Interviewer: A phenylalanine sits between two glutamates on a loop of our target, a peptidase inhibitor I78 family protein from Xanthomonadaceae. The binder has 78 residues.

Target: MTSSRIALAAGALAMAALTACASQANPPQMSRPLPPEVMTCNADAAKSAALGKTASADVVERARSEAGAKSARVLKPGQMVTMEFQESRLNIDVDDKNVITNLRCG

Starting binder: QHFVEYHLRKVEKATEPAELERVGDSFLDAAFEHGNPREAFREFMTVSMARFENNPAMTDVLQRLFQRYQARRRAAAQ

Predicted structure:
Amino acid sequence: MTSSRIALAAGALAMAALTACASQANPPQMSRPLPPEVMTCNADAAKSAALGKTASADVVERARSEAGAKSARVLKPGQMVTMEFQESRLNIDVDDKNVITNLRCG
Amino acid sequence: QHFVEYHLRKVEKATEPAELERVGDSFLDAAFEHGNPREAFREFMTVSMARFENNPAMTDVLQRLFQRYQARRRAAAQ
């Protein structure tokens, strides 16, 4: 005959782990200006702010600025343009409703 | 100085993005070794972008090549 004993569970105080929500203030990041002799254009940097928007003057200028480009042009479907690659020019492709469908440097 | 035309002949024959990427990277190495990468790159991209203007997969390769070109230009300027 096996003796069954009920072990008394010792009451343990539940210690709630304090979740320290320490707000870490990021130090100011210094933006380094691009060297003057290097022309830039980064279409990916401008895509989130521009894709799917109407190519208004404000949207185009913001896209140019975010791409770091010296100039921008809006290209309609089938529009003939000069094909010379310009490394600091942002090309903004639009559909028939003037909605931005793509951004590319050149 | 004929390295630009050499690589452009390879671009003309390229039919797949991976092939164009290899040609582009080989071109980029040659351009920086030659010491005039900005002028060489402008010519290469002018012809290559026109060649593939209706081919998004190929023009995406060329846009990524441009990003690598810019990165190398920035490194060389530091």

How do they meet?

Designer: The binder's third and fourth helices lie against that residue, Phe85, and its surroundings. Every structure and outcome here is a computed prediction, with nothing measured.

Interviewer: The first step changes binder glutamine 67 to lysine. What happens?

Designer: Predicted affinity holds about level. On helix 4, Gln67 only grazes the target, while lysine forms a salt bridge with target Asp44. Contacts lost at binder Phe66 and Arg73 may offset that, and the starting design remains the running best.

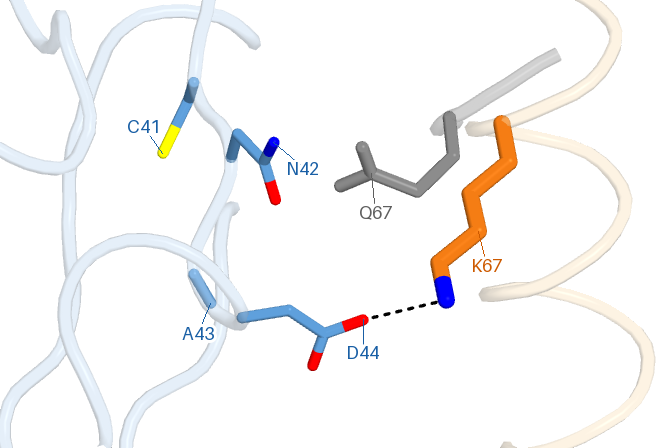
Glutamine 67 to lysine near target Asn42 and Asp44, with the old side chain gray, the new one orange and target residues blue. Here and below, any dashes link polar atoms that lie close in one sampled model; the discussion ignores those that don't recur across predictions.

Interviewer: What about glutamine 67 to asparagine, with arginine 74 to tyrosine?

Designer: Predicted affinity rises, and both mutations enter the running best. Asn67 has no lasting contact, and Tyr74, further along helix 4, just brushes target Val38. Binder Gln70 gains a hydrogen bond to target Thr40, while Arg73 loses one to the target backbone. Neither mutation can take sole credit.

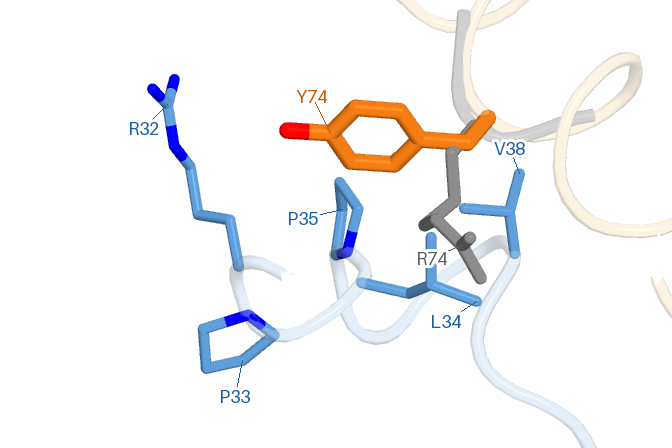
Arginine 74 to tyrosine near target Leu34, Pro35 and Val38.

Interviewer: And phenylalanine 66 to tryptophan, on the same helix?

Designer: Predicted affinity falls. Phe66 nestles against target Cys41, Phe85, Glu87 and Cys105. Tryptophan trades the Cys41 packing for a backbone hydrogen bond, and binder Phe41 and Tyr69 lose their target contacts. The larger ring may push its neighbors away.

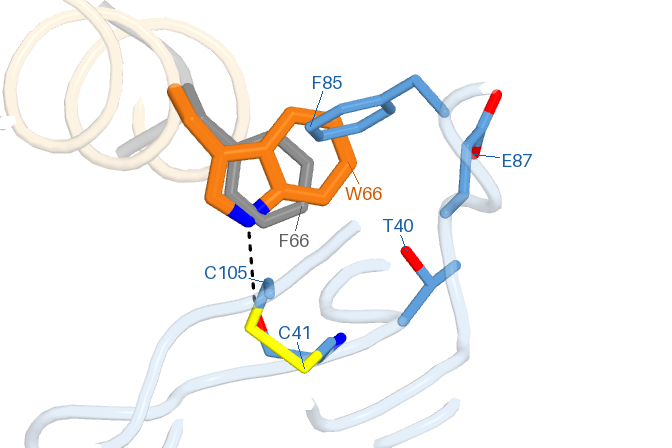
Phenylalanine 66 to tryptophan among target Cys41, Phe85, Glu87 and Cys105.

Interviewer: On helix 3, threonine 46 to methionine?

Designer: That brings a large fall in predicted affinity. Thr46 rests on target Glu84 and hydrogen-bonds to the Phe85 backbone. Methionine reaches target Met83 but loses that bond, and binder Arg42 loses its salt bridge to Glu84. The added nonpolar contact apparently cannot compensate.

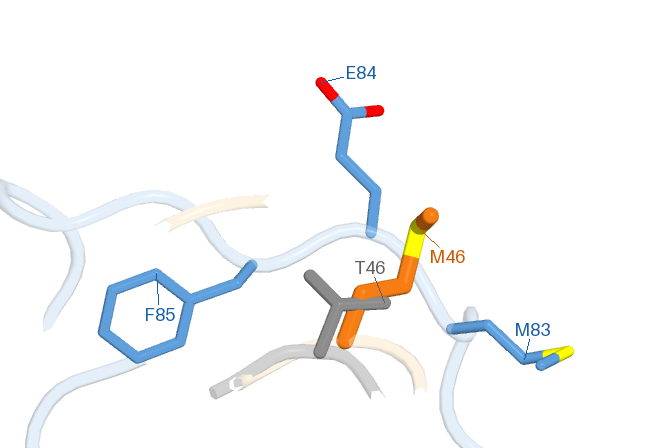
Threonine 46 to methionine beside target Met83, Glu84 and Phe85.

Interviewer: How does phenylalanine 66 to arginine fare?

Designer: Predicted affinity falls steeply, and no reliable bound arrangement emerges. A charged, flexible chain is probably a poor substitute for a ring lying against the target's cysteines and Phe85, even with Glu87 nearby.

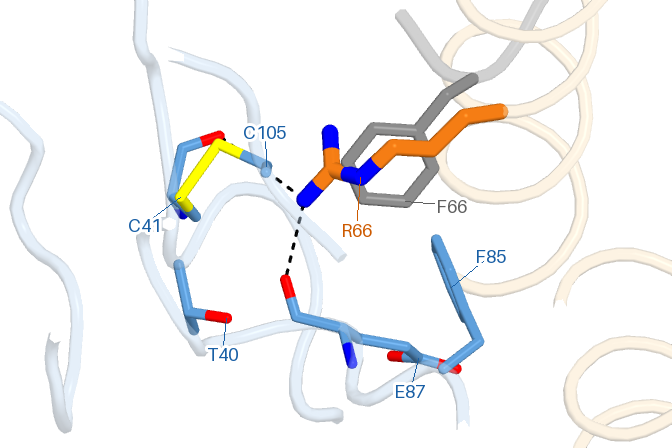
Phenylalanine 66 to arginine with target Cys41, Phe85, Glu87 and Cys105.

Interviewer: Threonine 46 to valine?

Designer: Again predicted affinity falls a long way. Valine has nearly threonine's shape and lies against target Glu84 and Phe85, but the backbone hydrogen bond is gone, along with polar contacts from binder Arg42 and Gln70. That points to threonine's hydroxyl as the important feature.

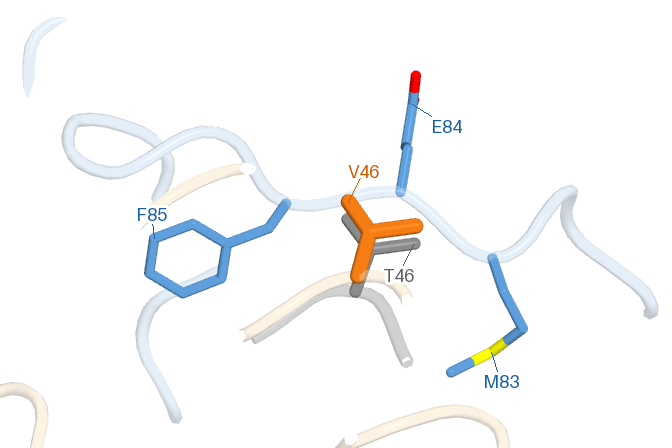
Threonine 46 to valine next to target Glu84 and Phe85.

Interviewer: A turn further along helix 3, alanine 50 to glutamine?

Designer: Predicted affinity hardly moves. Glutamine leans on target Met83, which alanine scarcely reaches, but the extra contact seems to be worth little. The running best keeps alanine.

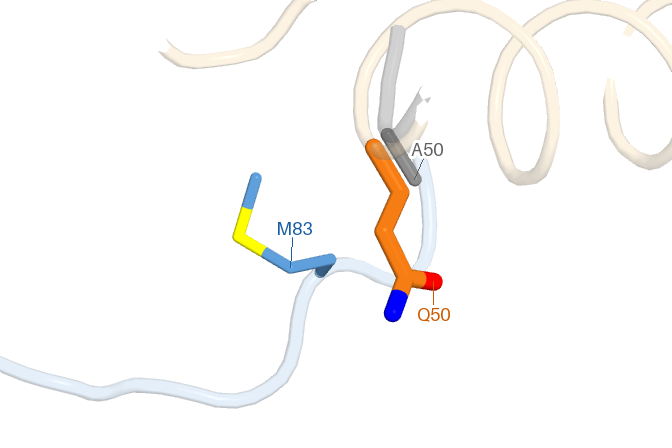
Alanine 50 to glutamine beside target Met83.

Interviewer: What does methionine 45 to phenylalanine do?

Designer: Predicted affinity falls sharply. Met45 presses against target Phe85 from helix 3, and with the ring in its place the complex cannot be modelled with confidence. Perhaps methionine bends into a space that a rigid ring cannot fit.

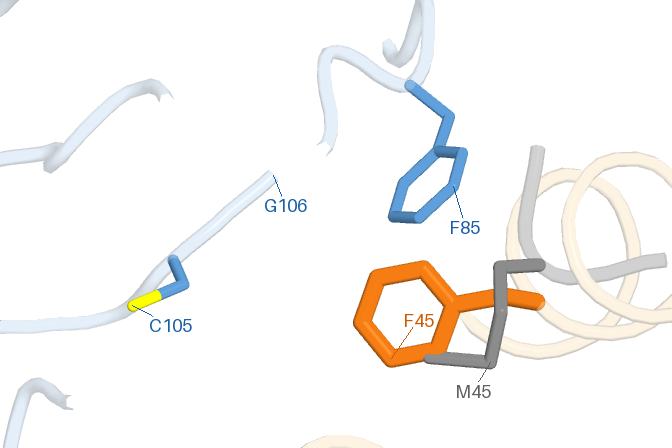
Methionine 45 to phenylalanine near target Phe85, Cys105 and Gly106.

Interviewer: And threonine 46 to arginine?

Designer: The fall in predicted affinity is large, and the binder's placement becomes uncertain. Target Glu84 might seem a natural partner, but arginine is probably too long to reproduce threonine's close bond to the backbone.

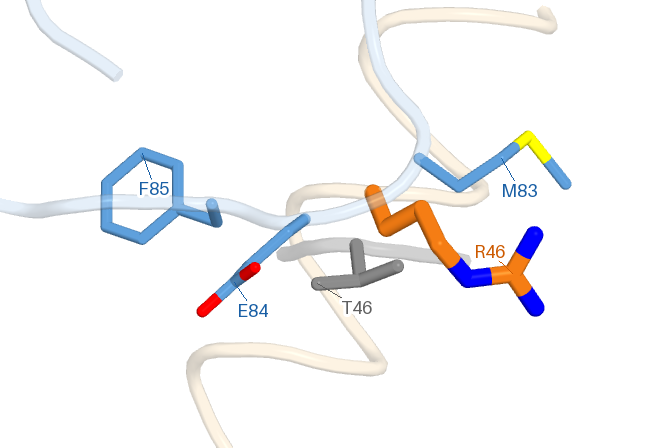
Threonine 46 to arginine with target Met83, Glu84 and Phe85.

Interviewer: Take phenylalanine 66 to tyrosine together with asparagine 67 to leucine.

Designer: Predicted affinity falls. Tyrosine keeps the ring's contacts and adds a hydrogen bond to the target's Glu87 backbone, and leucine meets target Asn42. Binder Gln63 gains packing too, although Gln70 loses its bond to target Thr40. These mostly richer contacts do not explain the fall, and either mutation could be responsible.

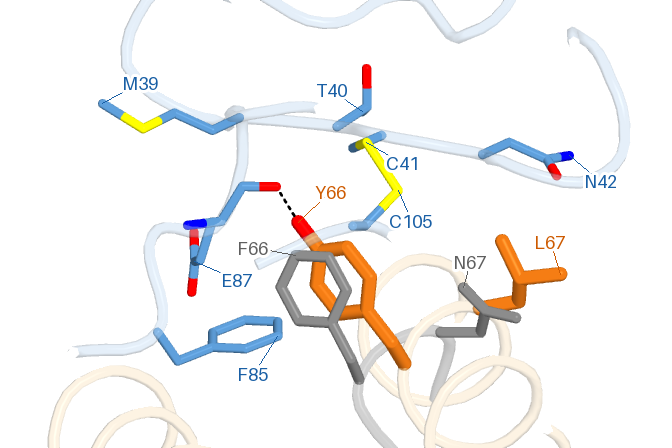
Phenylalanine 66 to tyrosine and asparagine 67 to leucine near target Cys41, Asn42, Phe85 and Glu87.

Interviewer: Glutamine 70 to tyrosine, with arginine 73 to glutamate?

Designer: Together they make predicted affinity fall heavily, leaving no dependable model of the complex. On helix 4, Gln70 hydrogen-bonds to target Thr40 and the Cys41 backbone, while Arg73 pairs with target Glu87. Losing the amide could hurt, as could placing like charges together, but this step cannot separate the effects.

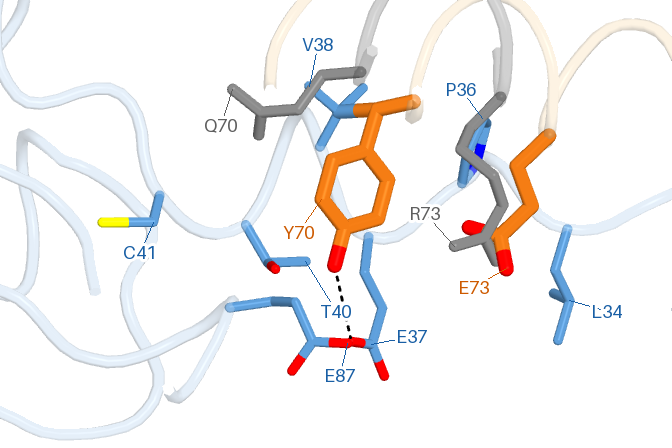
Glutamine 70 to tyrosine and arginine 73 to glutamate near target Thr40, Cys41 and Glu87.

Interviewer: What about alanine 50 to glycine and phenylalanine 66 to methionine?

Designer: Predicted affinity falls far below the running best. Glycine gives up the faint touch on target Met83, and methionine misses target Cys41. Despite some gains elsewhere, binder Arg38 and Arg42 lose their salt bridges and Gln70 its bond to target Thr40. Glycine may also loosen the helix, so the cause is uncertain.

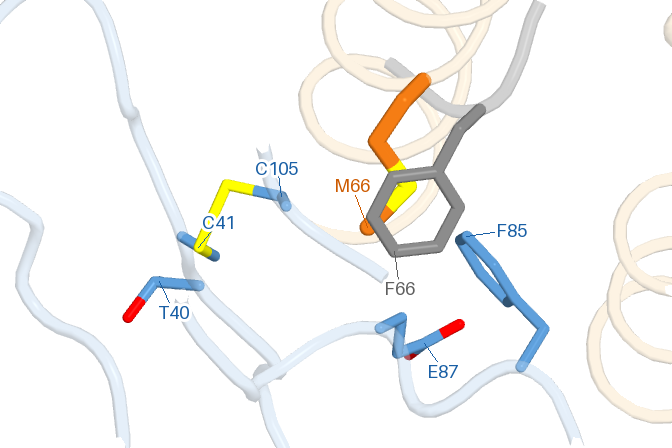
Phenylalanine 66 to methionine among target Cys41, Phe85, Glu87 and Cys105.

Interviewer: Methionine 45 to phenylalanine, now with threonine 46 to lysine?

Designer: There is a steep fall in predicted affinity, with no trustworthy placement. Both original residues contact target Phe85. The mutation at 45 is damaging alone, so this says little about lysine.

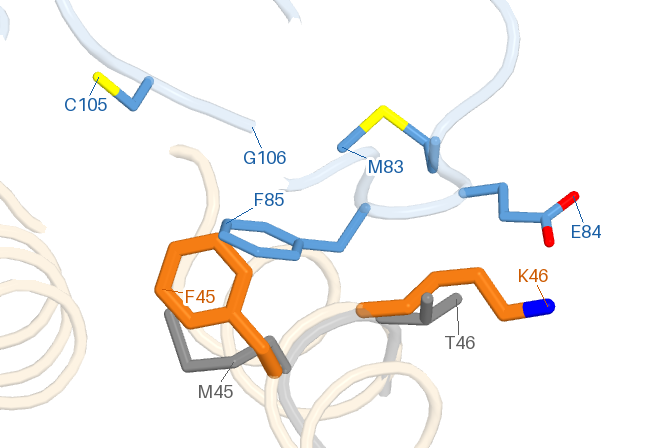
Methionine 45 to phenylalanine and threonine 46 to lysine near target Glu84 and Phe85, with the variant laid onto the earlier design's pose.

Interviewer: Threonine 46 to isoleucine?

Designer: Predicted affinity falls markedly, and the binder finds no convincing position. Isoleucine branches like threonine but lacks the hydroxyl, which again suggests that the bond to the target's Phe85 backbone matters.

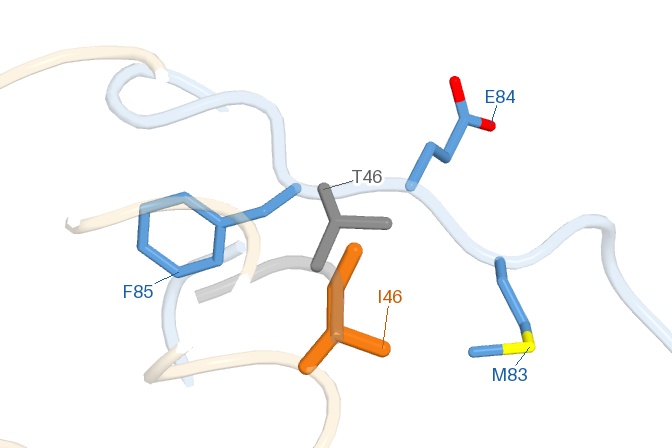
Threonine 46 to isoleucine beside target Met83, Glu84 and Phe85.

Interviewer: Early in helix 4, threonine 59 to aspartate?

Designer: Predicted affinity rises, and Asp59 joins the running best. Threonine has no stable contact, while aspartate just reaches Asn102 and Arg104 on a target strand. Attraction to the arginine plausibly helps seat the binder, whose Met49 now rests on target Phe85 and Gly106, and whose Gln63 rests on Arg104.

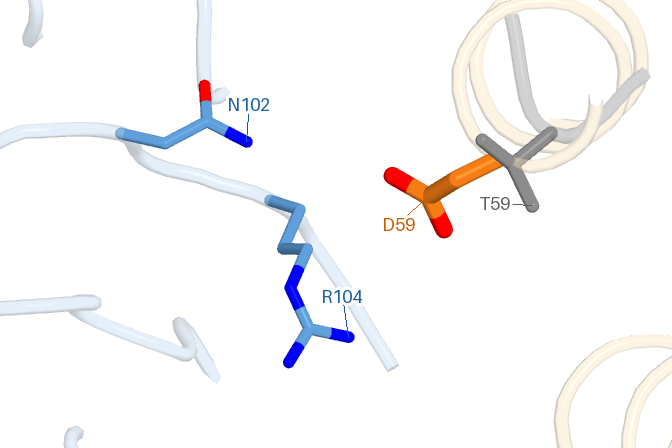
Threonine 59 to aspartate near target Asn102 and Arg104.

Interviewer: With that in place, phenylalanine 66 to tryptophan?

Designer: This time the fall in predicted affinity is large, and the bound arrangement is unresolved. The space between target Cys41, Phe85 and Cys105 seems to suit the smaller ring in both backgrounds.

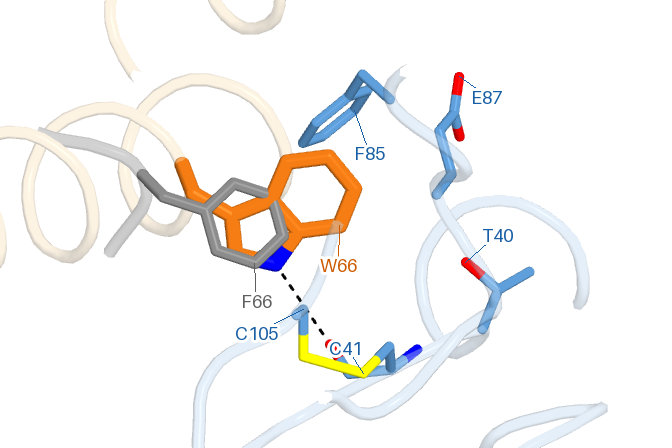
Phenylalanine 66 to tryptophan with target Cys41, Phe85, Glu87 and Cys105.

Interviewer: And phenylalanine 66 to methionine by itself?

Designer: Predicted affinity falls sharply, even without the glycine at 50. Methionine still touches target Phe85, Glu87 and Cys105 but loses Cys41. Being nonpolar is apparently not enough, and the flat ring probably fills the site better.

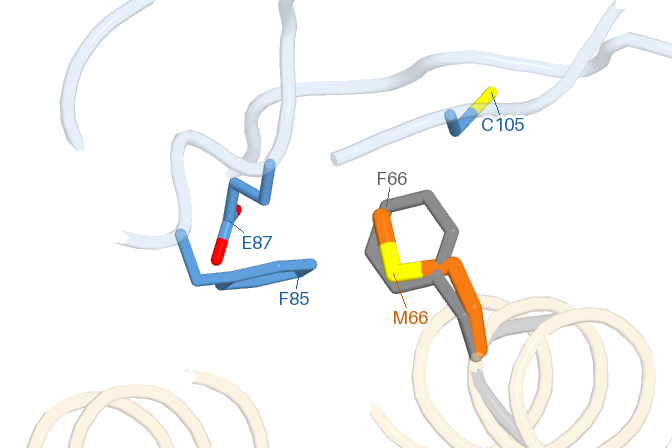
Phenylalanine 66 to methionine near target Phe85, Glu87 and Cys105, with the old binder laid onto the new pose.

Interviewer: Methionine 49 to phenylalanine, plus glutamine 70 to phenylalanine?

Designer: Predicted affinity falls a great deal, and no credible complex forms in the model. A ring at 49, on helix 3, may crowd target Phe85 and Gly106. One at 70 cannot supply glutamine's hydrogen bond to the target's Cys41 backbone. Either could account for it.

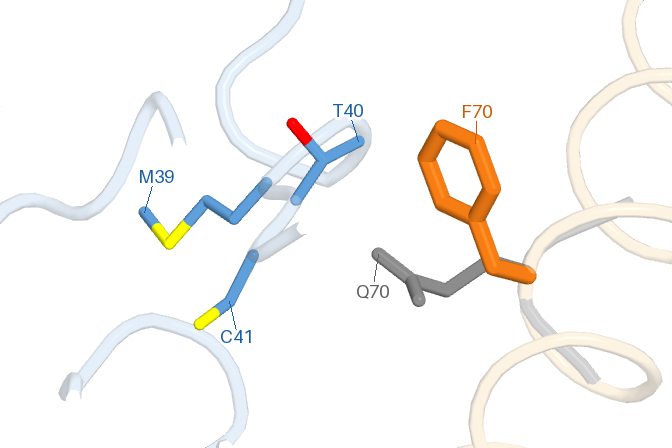
Glutamine 70 to phenylalanine near target Met39, Thr40 and Cys41, with the variant laid onto the earlier design's pose.

Interviewer: In the loop between those helices, glutamate 53 to arginine?

Designer: Predicted affinity rises, and the mutation is kept. Glutamate only skims target Gln79, whereas arginine hydrogen-bonds to its backbone, probably helped by its longer reach and its ability to donate. Binder Asp59 also settles against target Arg104, and Gln70 against target Met39.

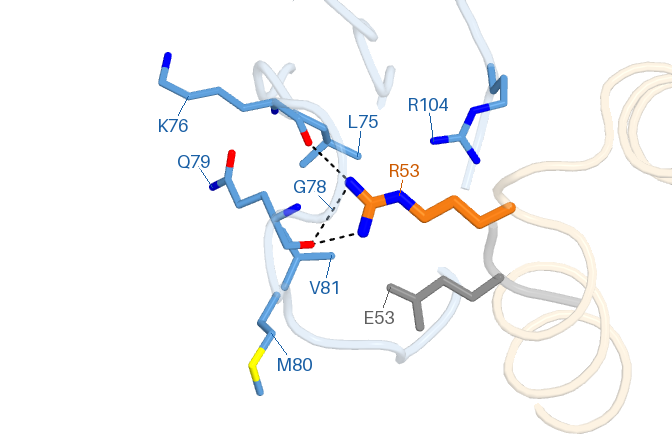
Glutamate 53 to arginine near target Gln79, Val81 and Arg104.

Interviewer: Which design comes out best overall?

Designer: That one, carrying Arg53, Asp59, Asn67 and Tyr74. Its predicted affinity is far above the start's, and its interface is modelled with confidence.

Final binder: QHFVEYHLRKVEKATEPAELERVGDSFLDAAFEHGNPREAFREFMTVSMARFRNNPAMDDVLQRLFNRYQARRYAAAQ

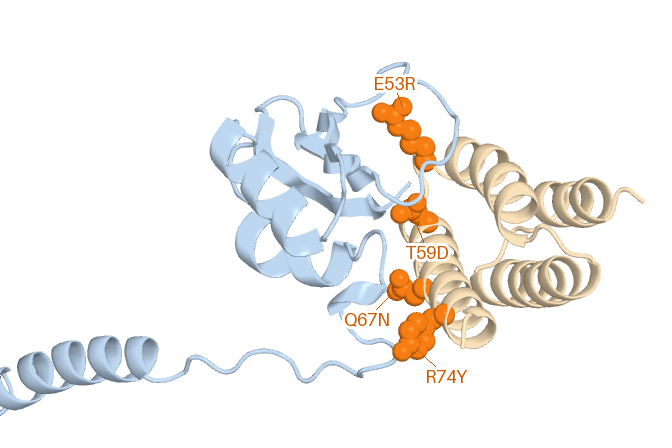
The whole final complex, with the target pale blue, the binder pale orange and the side chains that differ from the start as orange spheres.

Interviewer: So what does this target want from a binder?

Designer: The predictions favor a close nonpolar fit around target Phe85, supplied by binder Phe41, Met45, Met49 and Phe66. Position 66 does best as phenylalanine, which also spans the target's cysteines. Position 46 favors threonine, whose small hydroxyl-bearing side chain can bond to the target backbone.

Around that core, they favor matched polar partners: aspartate at 59 for a salt bridge with target Arg104, and arginine at 53 for the Gln79 backbone. The best design also keeps Gln63 against the target's Cys105 backbone, Gln70 against Thr40, and Arg38 and Arg73 paired with Glu87. Its Tyr74 lies on target Leu34 and Val38, though that mutation is never assessed alone.

The predictions argue against a rigid ring at 45, against larger, charged or flexible replacements at 66, and against giving up the hydroxyl at 46. Aromatics at 70 fare badly too, though only paired mutations show it. Added contacts from Gln50 or Lys67 leave predicted affinity about where it is.